The target was the site-specific recombinase XerC from Mycobacteriaceae, or possibly a single domain of it.

Target sequence: MGVSEADRIAAAQAYIDALVTHDADAVPFAPDCVRIEVGLKSGFSGNHLRRSLNRGPQYRIIAATTPPHYTVSGDEVRAVYDVLTKVALGGRRVASRVDETFVIPEQDGLIHHIRASLRPFIQR

The starting design, an 86-residue minibinder: NLSVMLPAPLILFKASVEILEENPDAPESTAENLLSAMEEFYGSDEWWKDTYFDLSDEQIEELKEVLREIIERGKEALRRIRERNA

Co-folded model of the target and the binder:
Amino acid sequence: MGVSEADRIAAAQAYIDALVTHDADAVPFAPDCVRIEVGLKSGFSGNHLRRSLNRGPQYRIIAATTPPHYTVSGDEVRAVYDVLTKVALGGRRVASRVDETFVIPEQDGLIHHIRASLRPFIQR
Amino acid sequence: NLSVMLPAPLILFKASVEILEENPDAPESTAENLLSAMEEFYGSDEWWKDTYFDLSDEQIEELKEVLREIIERGKEALRRIRERNA
Repeated sequence: MGVSEADRIAAAQAYIDALVTHDADAVPFAPDCVRIEVGLKSGFSGNHLRRSLNRGPQYRIIAATTPPHYTVSGDEVRAVYDVLTKVALGGRRVASRVDETFVIPEQDGLIHHIRASLRPFIQR
Repeated sequence: NLSVMLPAPLILFKASVEILEENPDAPESTAENLLSAMEEFYGSDEWWKDTYFDLSDEQIEELKEVLREIIERGKEALRRIRERNA
């Protein structure tokens, strides 16, 4: 009996929540988790990713995320959502669509791999 | 576009500066907060090496040069905002 799809989605959601809260202590990273962002490695272990979310200056401009749309296929949980930045002027806001896939096997429910692509846009 | 090699923070910082450039009536605090975040990221050498550990020092310096240019544009945008408010 493996970890449910709902619990695997909750693991991905915990990561996405940490983008805003900067509290990633409870995110269930596997120790060897790696993150790839549009051809660049952006994380090389669970501890590195946790430190980055907790204290990385690159996350300071994030105000919120939209609720992700999840698709589960095998070990993969795919989340499509928007990151909304604090940069908002005259009814316009700098944002990014994020298409992010987490490898979260039912065997342990831990995040082993994240790959992400970002498409910036202006939210009106 | 997968052929673009800019990290996500730089993409977002660039777009944010472009909005400020187009809107000189923006609040000073919006521009000041953006610049503060960009400058902190630029000066966080450990975060660059940890985050982009598979890039060479030369590749990291190229990315930092791009961020420096974005920061200079942001400083100019803030100057224009302050002049409008004066």

The site on the target spanned strands, helices and loops. The strands offered nonpolar side chains, including Leu40, Val87, Leu89, Val94, Pro120 and Ile122. A helical stretch presented Pro57, Gln58, Arg60 and Ile61, while Lys41, Phe44, His48 and Arg51 formed a region of basic and aromatic residues. The structures and binding outcomes described here all came from prediction, and none was measured. Each variant was compared with the working design, meaning the best design up to that point.

## Variant 1: Phe53→Arg

Predicted binding of the target improved greatly after Phe53→Arg, and this variant became the working design. In a binder loop, the phenylalanine had rested against the target's Lys41 and Phe44. Arginine kept the Phe44 contact, while the binder's Asp54 moved from Lys41 to Phe44 and its Tyr52 met the target's Leu40.

The arginine also lay near the target's Arg51, where like charges should repel, so charge pairing did not explain the gain. A flexible, polar residue may have let the loop settle more favorably.

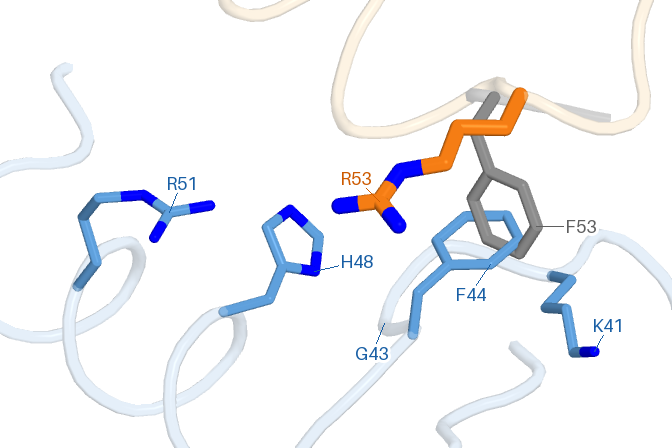
Phe53→Arg, with the old side chain in gray, the new one in orange, and target residues including Lys41, Phe44 and Arg51 in blue. Only one of the repeated predictions is pictured each time, with dashes for its possible hydrogen bonds; only those that persist from model to model count as bonds in the text.

## Variant 2: Asp25→Glu

Asp25→Glu left the modelled complex about as stable as before and was not kept. Neither side chain made a lasting contact with the target from this binder loop, so lengthening the acid by one carbon changed little.

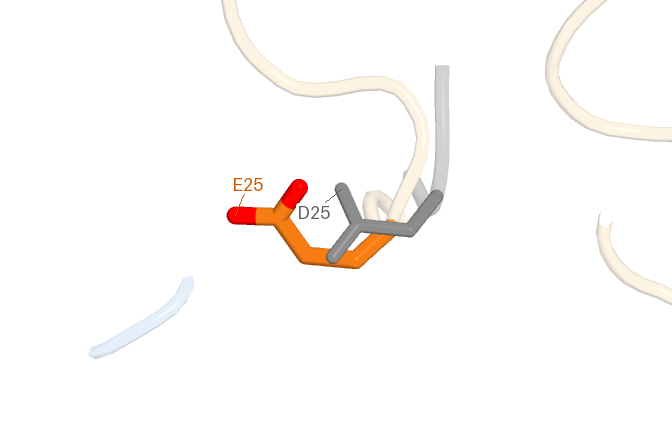
Asp25→Glu, with no target residue near enough to be drawn.

## Variant 3: Ile11→Tyr

By the model's reckoning, the Ile11→Tyr variant was a weaker binder than the working design, and it was set aside. From the binder's first helix, both residues lay against the target's Pro120, but with tyrosine the binder's Pro7 lost contact with the target's Leu40. The larger ring found no new partner and may, in this design, have disturbed nearby packing.

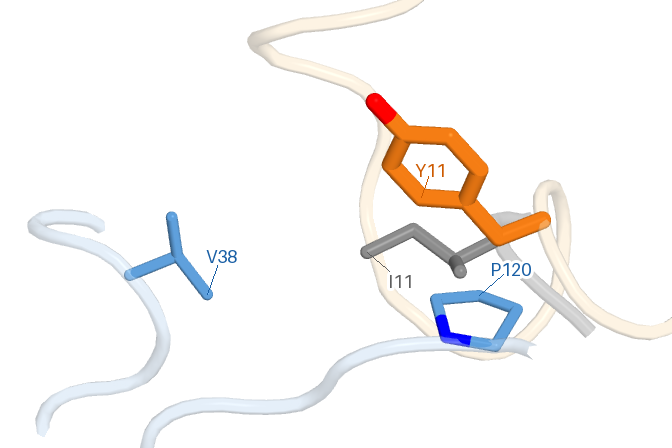
Ile11→Tyr beside the target's Val38 and Pro120.

## Variant 4: Ala37→Ile

With Ala37→Ile, computed binding improved relative to the working design, and the substitution was carried forward. Alanine, in the binder's second helix, had touched only the target's Arg60, whereas isoleucine also reached Ile61. The binder's Ser36 lost its hydrogen bond to the target's Arg60, but the added nonpolar contact probably outweighed that cost. A small residue facing a hydrophobic partner often leaves room that a larger one can fill.

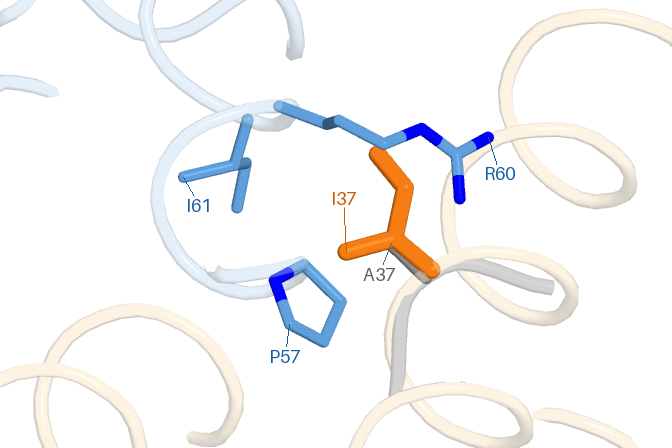
Ala37→Ile with the target's Pro57, Arg60 and Ile61.

## Variant 5: Arg53→Val

I'd call Arg53→Val a loss for predicted binding, and arginine stayed. Where arginine had leaned on the target's Phe44, the short valine only grazed Lys41. The binder's Asp54 also left Phe44, and its Asp50 lost a salt bridge to the target's Arg51. A new contact between the binder's Thr51 and the target's His48 apparently did not compensate.

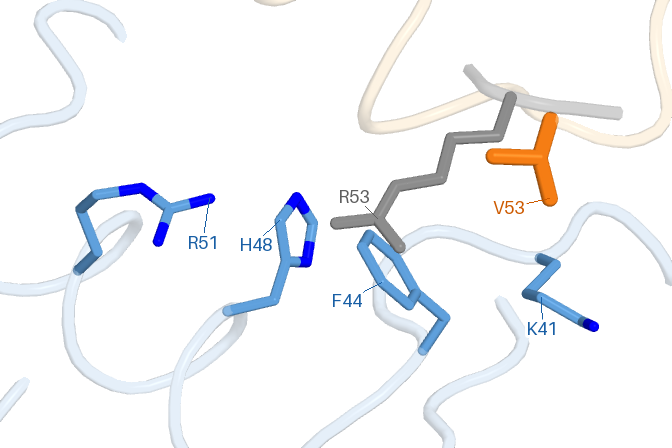
Arg53→Val among the target's Lys41, Phe44, His48 and Arg51.

## Variant 6: Arg53→Phe

Modelled binding deteriorated sharply after Arg53→Phe, a return to the starting residue, and the variant was dropped. The ring touched the target from Lys41 through Phe44, a longer stretch than arginine had. However, the binder's Asp54 swung from Phe44 back to Lys41, and its Ile19 lost the target's Ile122.

Touching more residues thus did not guarantee a better design. Of the residues tried at binder position 53, only arginine came with Asp54 against the target's Phe44, which suggests that the arrangement of the whole loop mattered.

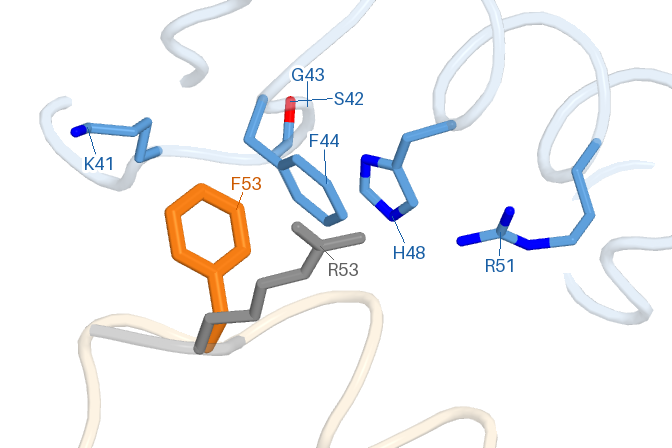
Arg53→Phe with target residues including Lys41, Ser42, Gly43 and Phe44.

## Variant 7: Ile19→Phe

Ile19→Phe stabilized the predicted complex and joined the working design. Isoleucine, in the binder's first helix, had contacted the target's Leu89, Val94 and Ile122. Phenylalanine retained these and added Val87, Ala88 and Arg92, while the binder's Leu20 also came against Val87. The broad ring probably covered this largely hydrophobic strand surface more completely, shielding more of it from water.

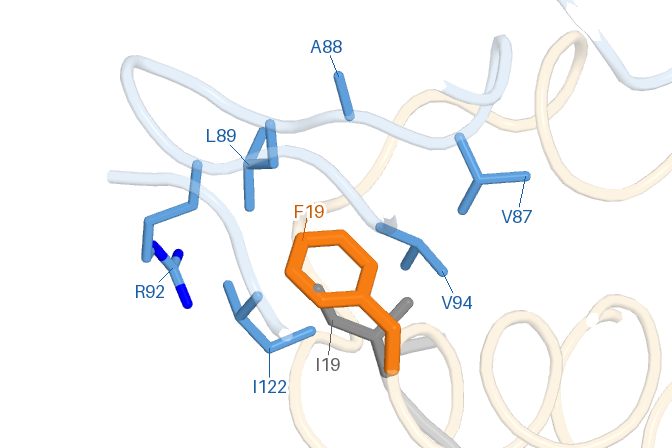
Ile19→Phe with the target's Val87, Ala88, Leu89, Arg92, Val94 and Ile122.

## Variant 8: Asp25→Ser

The model rated the Asp25→Ser variant about as good a binder as the working design, which kept its aspartate. Both residues merely brushed the target's Leu89, so the negative charge at this loop position seemed to contribute little.

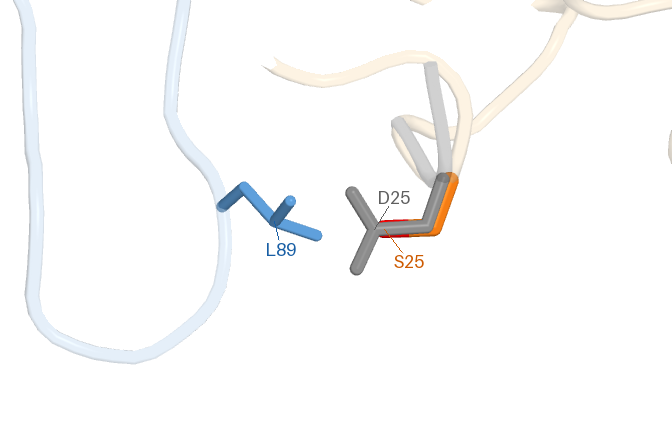
Asp25→Ser near the target's Leu89.

## Variant 9: Ile11→Tyr

When Ile11→Tyr was tried on the newer working design, expected binding persisted essentially unchanged, and isoleucine stayed. Tyrosine only skimmed the target's Pro120, against which isoleucine had sat. The binder had acquired Ile37 and Phe19 since variant 3, but the contacts did not show why the earlier penalty disappeared. In neither setting did tyrosine help.

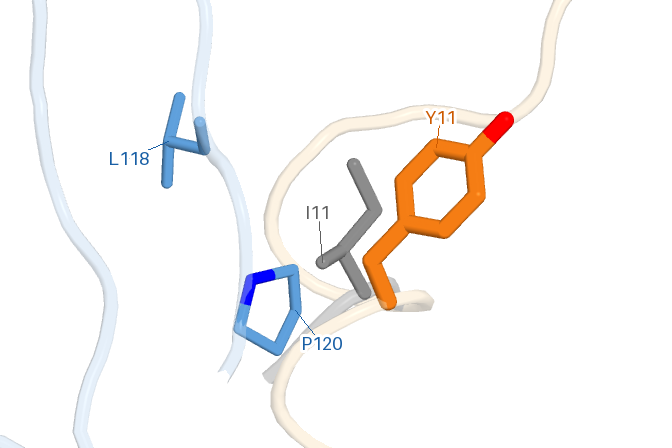
Ile11→Tyr with the target's Leu118 and Pro120.

## Variant 10: Thr30→Val

I'd call Thr30→Val neutral for predicted binding, and it was not adopted. Both side chains met the target's Val87 from the binder's second helix, and in the variant the binder's Leu34 did too. Valine has nearly the shape of threonine, with a methyl in place of the hydroxyl, so it probably filled the same space.

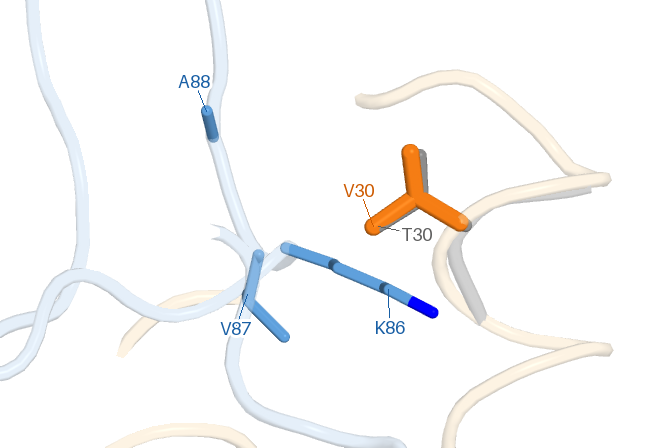
Thr30→Val beside the target's Lys86, Val87 and Ala88.

## Variant 11: Pro9→Ser

Computed binding remained comparable after Pro9→Ser, so proline was retained. Either residue, early in the binder's first helix, contacted the target's Gln58. The binder's Leu12 and Tyr52 picked up the target's Leu118 and Ser42, respectively, without evident benefit. Proline's rigid ring did not appear essential here.

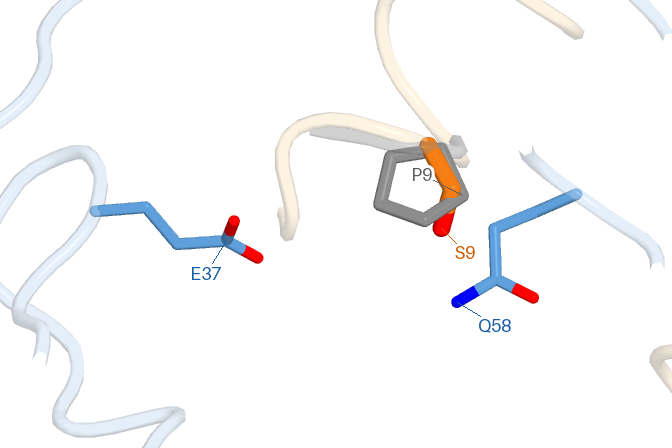
Pro9→Ser with the target's Glu37 and Gln58.

## Variant 12: Asp50→Gln

Asp50→Gln left the predicted stability of the complex much as it was and was not carried forward. Aspartate, in the binder's third helix, had formed a salt bridge with the target's Arg51, whereas glutamine made a backbone hydrogen bond to the target's His48. The binder's Arg53 also no longer lay close to Arg51. Losing an attraction while easing a repulsion may have roughly balanced out.

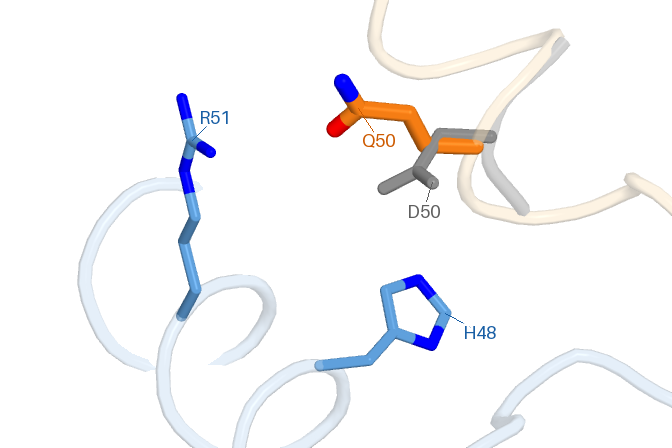
Asp50→Gln beside the target's His48 and Arg51.

## Variant 13: Tyr52→Phe

In the model, the Tyr52→Phe variant bound about as well as the working design, which stood unchanged. Both rings lay against the target's Leu40, suggesting that this loop contact did not need the hydroxyl. Elsewhere, the binder's Leu12 gained the target's Leu118, and the binder's Trp47 lost the target's Gln58.

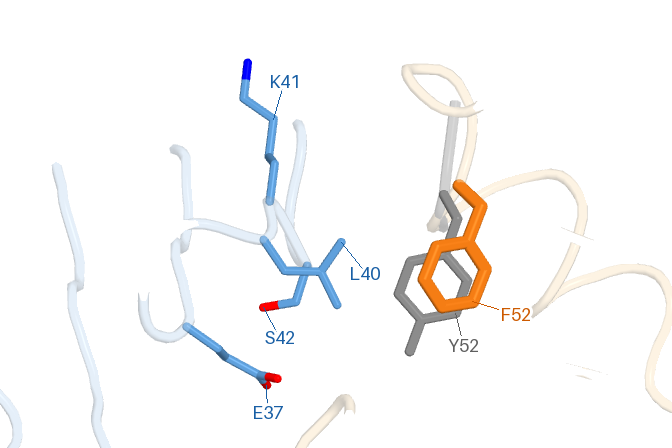
Tyr52→Phe with the target's Glu37, Leu40, Lys41 and Ser42.

## Variant 14: Asp25→Tyr

For Asp25→Tyr, predicted binding held level with the working design, and aspartate again stayed. Even a large aromatic side chain made only the same glancing contact with the target's Leu89. Acidic, small and bulky replacements had all fared alike, as would fit a position on the rim of the interface.

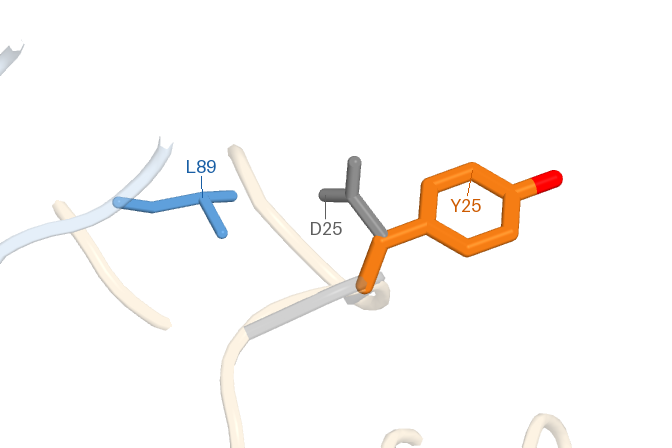
Asp25→Tyr near the target's Leu89.

## Variant 15: Phe41→Ile

I'd call Phe41→Ile a win for predicted binding, and it entered the working design. From the binder's second helix, isoleucine contacted the target's Pro57 and Gln58 just as phenylalanine had. The differences lay around it. The binder's Trp47 reached Pro57 and hydrogen-bonded to Gln58, and its Asp50 gained a backbone hydrogen bond to the target's His48. Meanwhile, the binder's Phe13 and Thr51 lost the target's Gln58 and Ser42, respectively.

The smaller side chain may have made room for the third helix to approach the target. A substitution can matter through its neighbors even when its own partners stay the same.

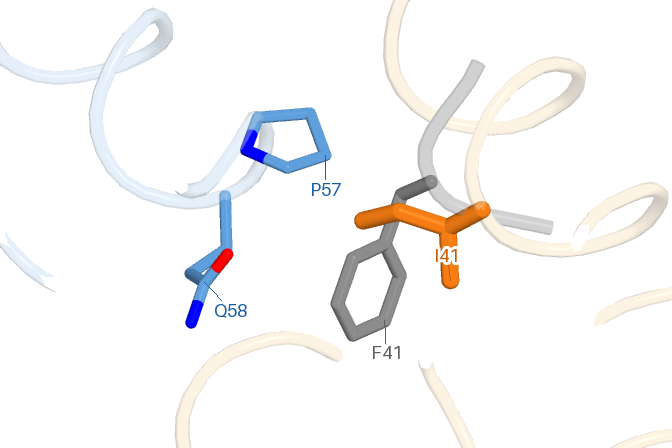
Phe41→Ile beside the target's Pro57 and Gln58.

## Variant 16: Ser44→Asp

Modelled binding stayed comparable after Ser44→Asp, and serine was kept. Neither residue at this binder loop position engaged the target consistently, so the added charge presumably had no partner there.

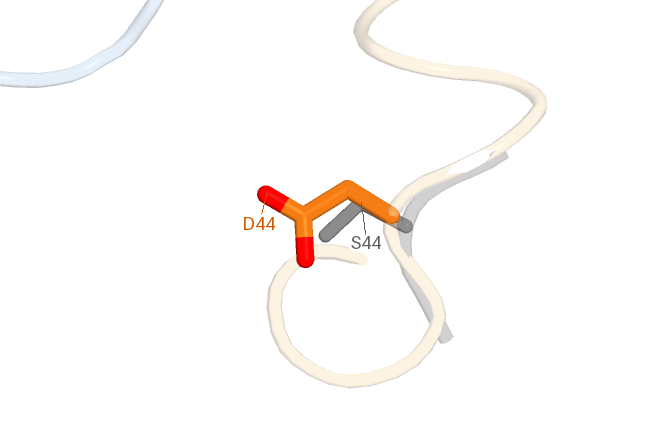
Ser44→Asp, with no target residue within drawing range.

## Variant 17: Met5→Pro

Met5→Pro made no appreciable difference to the computed stability of the complex and was not taken up. Methionine, in a loop near the binder's N-terminus, had rested on the target's Val38, while proline made only faint contact with Val38, Gly39 and Leu40. The methionine contact therefore seemed dispensable.

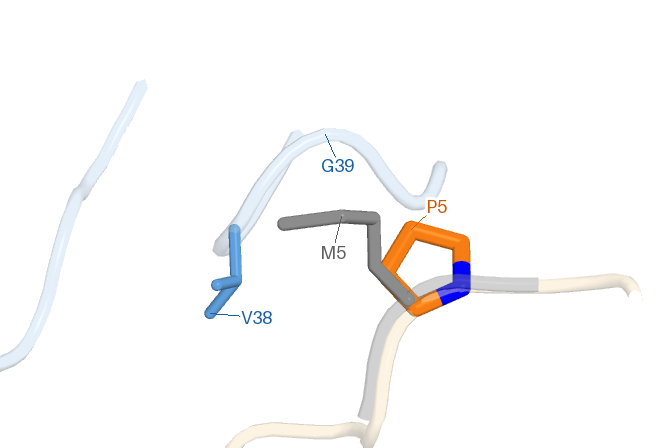
Met5→Pro near the target's Val38 and Gly39.

## The final design

The best design overall was variant 15, which combined Ile19→Phe, Ala37→Ile, Phe41→Ile and Phe53→Arg. It ranked far above the starting design in predicted binding, and its interface was modelled with confidence.

Final sequence: NLSVMLPAPLILFKASVEFLEENPDAPESTAENLLSIMEEIYGSDEWWKDTYRDLSDEQIEELKEVLREIIERGKEALRRIRERNA

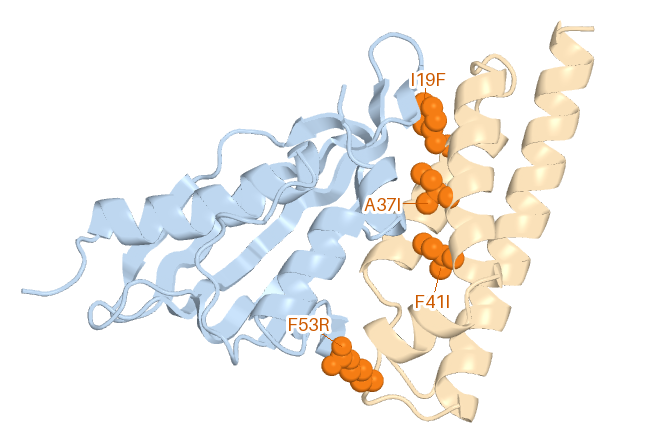
The whole final complex, with the target in pale blue, the binder in pale orange, and the side chains that differ from the start as orange spheres.

## What this target wants from a binder

The predictions favored hydrophobic side chains sized to their surroundings. Binder position 19 did better with an aromatic ring over the target's Val87, Leu89, Val94 and Ile122. Facing the target's Pro57 to Ile61 helix, isoleucine was preferred both to a smaller alanine at binder position 37 and to a larger phenylalanine at 41. The largest effect came at binder position 53, where arginine was favored beside the target's Phe44 despite the positive charge nearby.

Polar contacts completed the final model, linking the binder's Asn23, Glu40, Trp47 and Asp50 to the target's Arg92, Arg60, Gln58 and Arg51, respectively. Of these binder residues only Asp50 was varied, and it tolerated glutamine. The substitutions tried at binder positions 5, 9, 25, 30, 44 and 52 likewise made little difference.

The predictions argued against valine and especially phenylalanine at binder position 53, and against tyrosine at position 11, which was neutral at best. Added bulk was favored where it reached more of the target's hydrophobic surface, as at binder positions 19 and 37.